The target was a ShKT domain-containing protein from Rhabditida: MAFSSRNKPIIYIAVLPCCRDRFGQFACQALRKSQPATFEKRCLSDHDFHTIDCCMECRSYIENNKIDPDNARSLFKAPQVCKDKRSIFFCRKFKTNGIGKFSCADAQFAIRVCRASCGYCSDLIYGVEKVAPPCQ

The starting binder was a nanobody (VHH), numbered sequentially along its chain: QVQLVETGGGLVQAGGSLRLSCAASGNILSDDLLGWFRQAPGKQRELVAAIIDEDFIHYADSVKGRFTISRDNTKGSVYLQMNSLKPEDTAVYYCAALPDSDSRPARWYWGRGTQVTVSS

All structures and binding effects described here were computational predictions, not experimental measurements.

## Position 104

The R104→S variant showed unchanged predicted binding, and the starting design remained the parent. Both arginine and serine at this CDR3 position only grazed target F89, so shortening the side chain removed little from the interface.

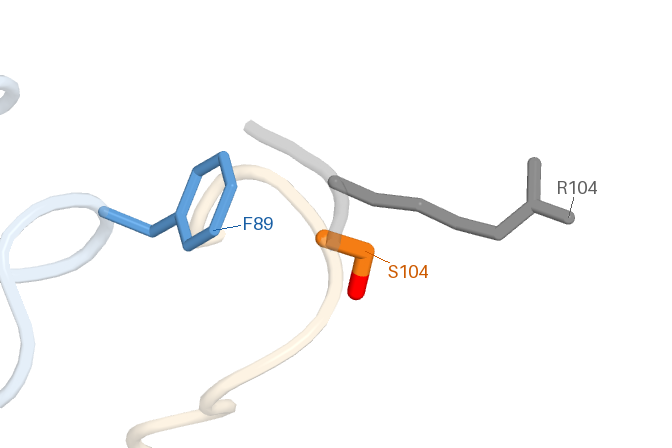
R104→S beside target F89, with the old side chain gray, the new one orange and target residues blue. Only one of the repeated predictions is pictured each time, with dashes for its possible hydrogen bonds; only those that persist from model to model count as bonds in the text.

## Positions 55 and 100

Set against the parent, the D55→W, D100→E variant was computed to be inferior. In the parent, CDR2 D55 formed salt bridges with target R22 and R112. CDR3 D100 formed one with target R86, packed against R86 and F90, and hydrogen-bonded to S87. The variant could not be placed reliably. Tryptophan removes a charge and glutamate lengthens a side chain, so either could have disturbed these polar contacts.

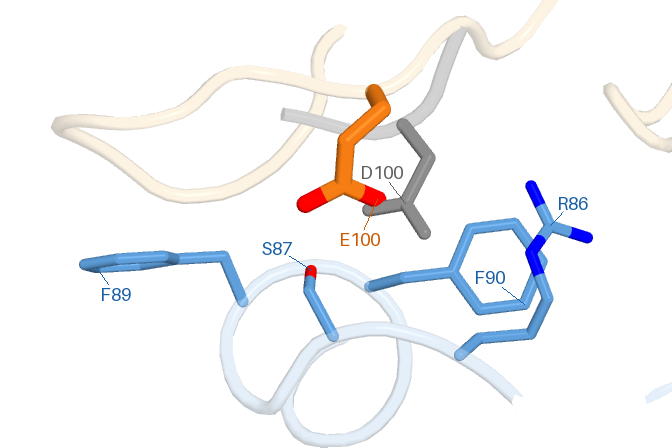
D100→E laid onto the parent's pose, with target R86, S87, F89 and F90.

## Position 106

A106→D appeared to have no effect on predicted binding and was not kept. CDR3 A106 had rested against target K93 and hydrogen-bonded to it through its own backbone. Aspartate might pair with a lysine, but the variant's pose was too uncertain to show this.

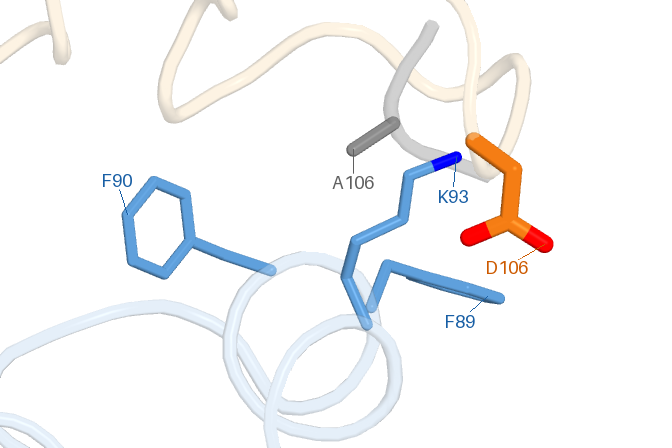
A106→D laid onto the parent's pose, near target F89, F90 and K93.

## Positions 31, 55 and 106

The D31→L, D55→E, A106→P variant showed about the same modelled binding, so the parent stayed. In CDR1, L31 lost the backbone hydrogen bond that D31 had made to target R86. E55 bridged only to target R112, and P106 kept the packing against target K93 without the hydrogen bond. Binder F56 lost several contacts, while binder D32 and I52 reached target F90 and framework F37 reached target I99. Gains and losses may have cancelled.

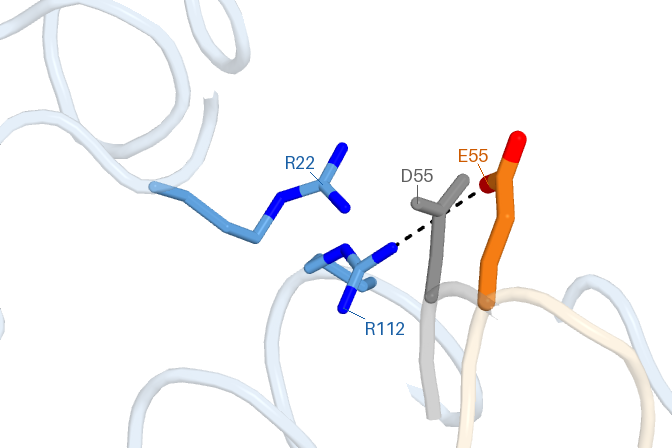
D55→E with target R22 and R112.

## Positions 100 and 106

Compared with the parent, D100→R with A106→S was predicted to be inferior. No dependable pose emerged. Arginine put a positive charge where aspartate had paired with target R86, making repulsion plausible, although a contribution from serine beside target K93 could not be excluded.

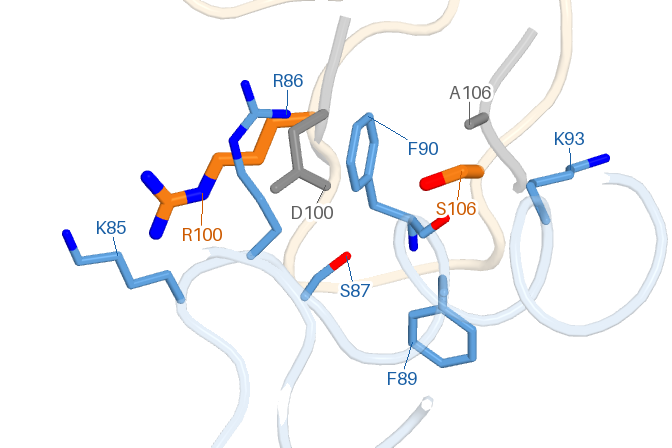
D100→R and A106→S among target R86, S87, F90 and K93.

## Positions 55 and 58

D55→S with H58→F appeared to weaken predicted binding. CDR2 H58 had lain along target G100, K101 and F102 and hydrogen-bonded to the K101 backbone. Phenylalanine's ring cannot make that bond, and serine cannot replace the salt bridges of D55. With the pose unresolved, either loss could have been responsible.

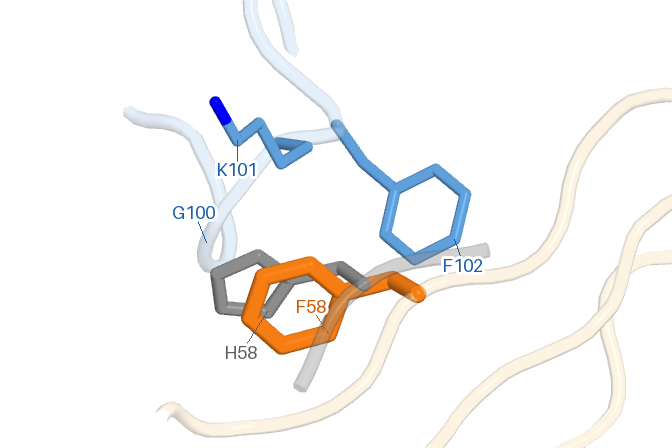
H58→F beside target G100, K101 and F102.

## Position 103

The S103→W variant showed no real change in computed binding and was set aside. Like serine, the much larger tryptophan only brushed target F89, although binder L98 gained contact with target F90. Added bulk at this edge of CDR3 apparently found little to grip.

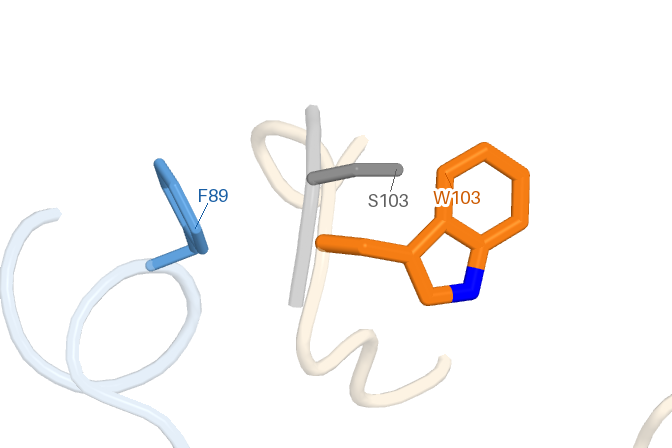
S103→W near target F89.

## Positions 51 and 57

The I51→A, I57→P variant was indistinguishable from the parent in predicted binding, and neither substitution was retained. Both CDR2 positions were peripheral: A51 still skimmed target F102, and P57 gave up a marginal contact with target K101. Binder D55 lost its bridge to target R112, perhaps offset by binder F37 and L98 meeting target I99 and F90, respectively.

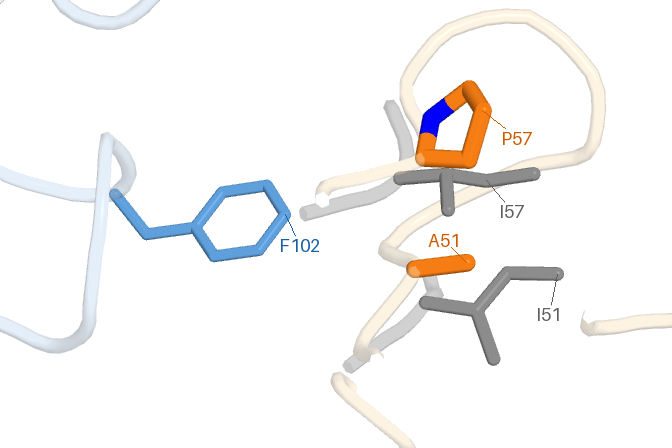
I51→A and I57→P with target F102.

## Position 31

D31→K appeared to improve predicted binding greatly, and this variant became the parent. K31 kept the backbone hydrogen bond to target R86 and added packing against it. Binder I52 gained contacts with target R86 and F90, while binder F56 exchanged target V113 for K101.

Charge pairing could not explain a lysine being favored beside an arginine. Its long, flexible chain may have helped the neighboring loops settle, but the contacts only partly accounted for so large a gain.

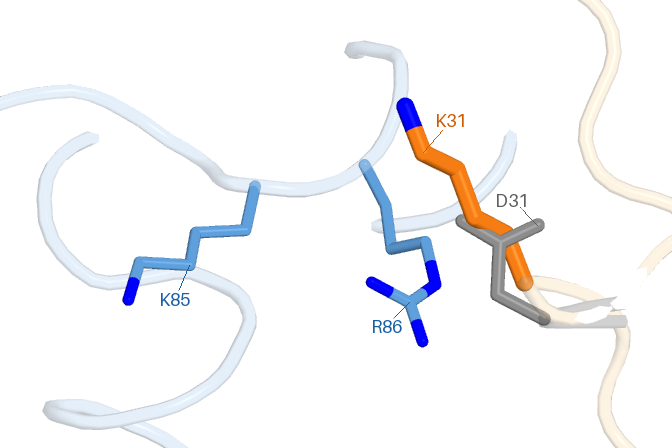
D31→K beside target K85 and R86.

## Positions 56 and 106

The F56→L, A106→P variant showed improved modelled binding and became the next parent. In CDR2, F56 had touched target K101, F102, Q108, F109 and R112; the smaller leucine kept Q108 and R112. Binder I52 moved onto target F109 and away from R86 and F90.

P106 lost the hydrogen bond to target K93 but packed against F89, F90 and K93. Proline stiffens a loop and offers a nonpolar ring, which may have suited this aromatic helix face. However, it had also been part of an earlier neutral variant, and neither substitution was tested alone.

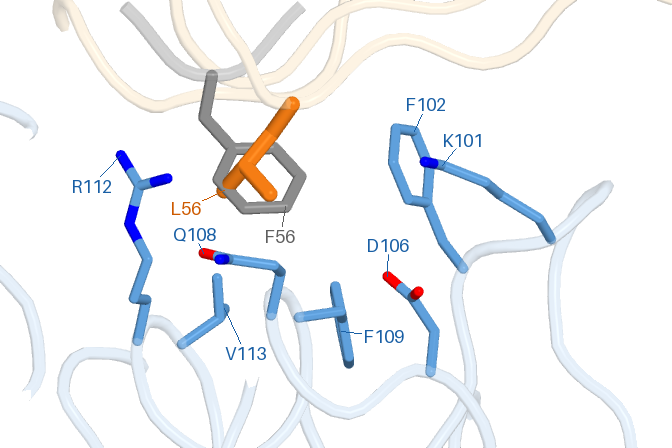
F56→L among target F102, Q108, F109 and R112.

## Positions 98, 100 and 108

Against the new parent, the L98→P, D100→V, W108→D variant was computed to be far inferior. These CDR3 residues had all engaged the target: L98 against F90, K93 and F94, D100 hydrogen-bonded to S87, and W108 against I99. The variant had no trustworthy pose. Constraining the backbone, removing a hydrogen-bonding side chain and putting a charge beside isoleucine could each have been costly.

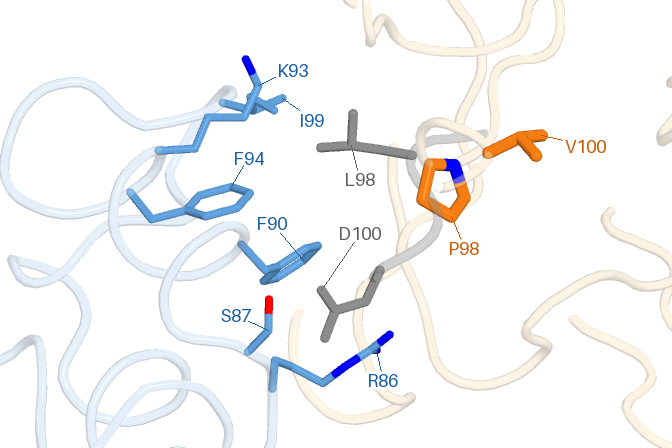
L98→P and D100→V laid onto the parent's pose, with target S87, F90, K93 and F94.

## Positions 33, 100 and 101

L33→Y, D100→A and S101→F together appeared to impair predicted binding severely. CDR1 L33 had nestled against target F94 and F102, while binder D100 and the S101 backbone had hydrogen-bonded to target S87. No new contacts could be assigned with confidence. Alanine lacks the carboxylate, and the larger aromatic side chains may have crowded the interface.

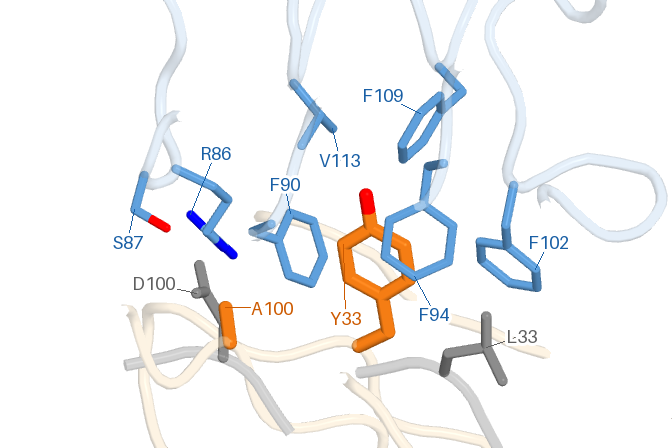
L33→Y and D100→A with target R86, S87, F90, F94 and F102.

## Positions 99, 102 and 103

The P99→E, D102→P, S103→V variant showed improved predicted binding and replaced the parent. In CDR3, E99 lightly touched target F90, where proline had made no lasting contact. P102 remained at the fringe of target S87 and F89, and V103 at that of F89. Binder L33 gained target I99, while binder D100 and P105 lost some packing.

These small shifts did not explain the gain. Moving a proline within the loop may have favored its bound shape.

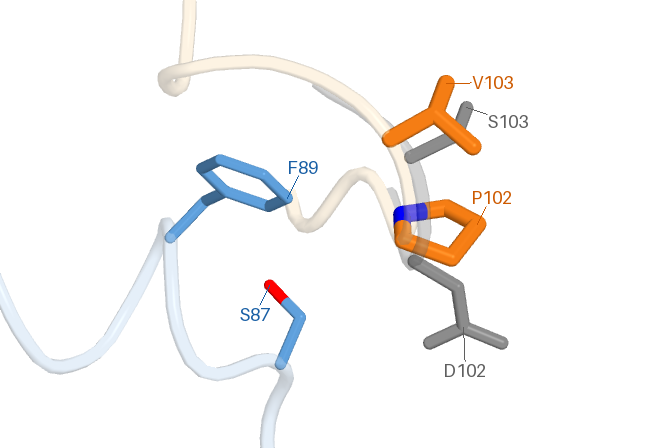
D102→P and S103→V near target S87 and F89.

## Positions 52, 58 and 100

Set against this parent, the I52→K, H58→D, D100→K variant was predicted to be far inferior, and its pose was uncertain. Lysine replaced an isoleucine that had packed against target F102 and F109, and aspartate removed the ring lying along target G100 to F102. Binder K100 brought positive charge toward target R86. Any of these could have contributed.

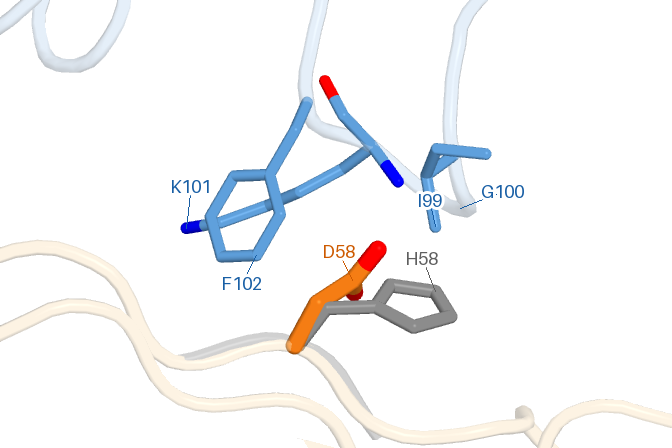
H58→D laid onto the parent's pose, beside target I99, G100, K101 and F102.

## Positions 31 and 56

K31→R with L56→I appeared to reduce computed binding, so the parent was retained. R31 kept the backbone hydrogen bond to target R86 and added a bond to the target K85 backbone, but brought its positive charge close to R86. I56 kept target F102 and R112 while trading Q108 for V113, and binder D53 lost its salt bridge to R112. Repulsion and the lost bridge may have outweighed the new contacts.

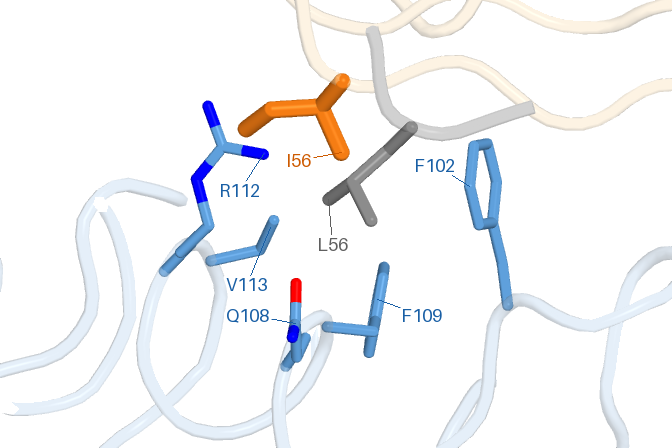
L56→I with target F102, Q108, F109, R112 and V113.

## The resulting design

The best design carried D31→K, F56→L, P99→E, D102→P, S103→V and A106→P. It had a confidently modelled interface and far better predicted binding than the start.

Its sequence was: QVQLVETGGGLVQAGGSLRLSCAASGNILSKDLLGWFRQAPGKQRELVAAIIDEDLIHYADSVKGRFTISRDNTKGSVYLQMNSLKPEDTAVYYCAALEDSPVRPPRWYWGRGTQVTVSS

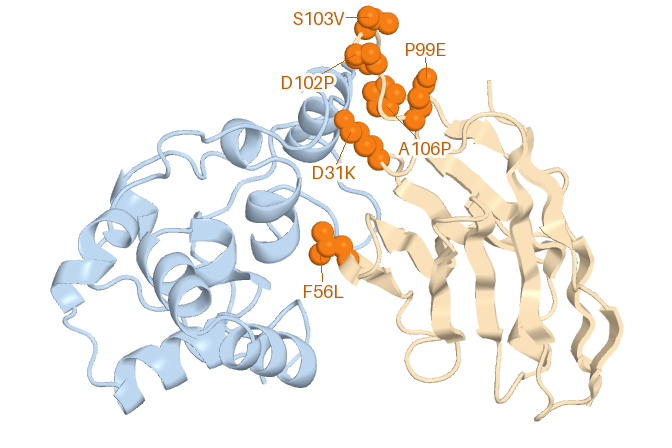
The final complex, with the target pale blue, the binder pale orange and side chains that differ from the start as orange spheres.

## What the target favors

The predictions favored nonpolar side chains over the target's hydrophobic surface. Binder L33, A50, I52 and L56 gathered around target F102, L98 and P106 covered target F90 and K93, and L33, L47 and W108 met target I99.

They also favored acidic partners for the target's arginines, with binder D53 bridging R86 and R112, and D55 bridging R22 and R112. Binder H58 and D100 supplied hydrogen bonds to the target K101 backbone and to S87, respectively. Lysine at binder position 31 gave the only gain traceable to a single substitution.

The predictions argued against replacing binder D100 or H58, charging the hydrophobic contacts, or putting arginine close to target R86, although each warning came from combined substitutions. Changing side-chain size alone at peripheral binder positions 103 and 104 brought no predicted benefit.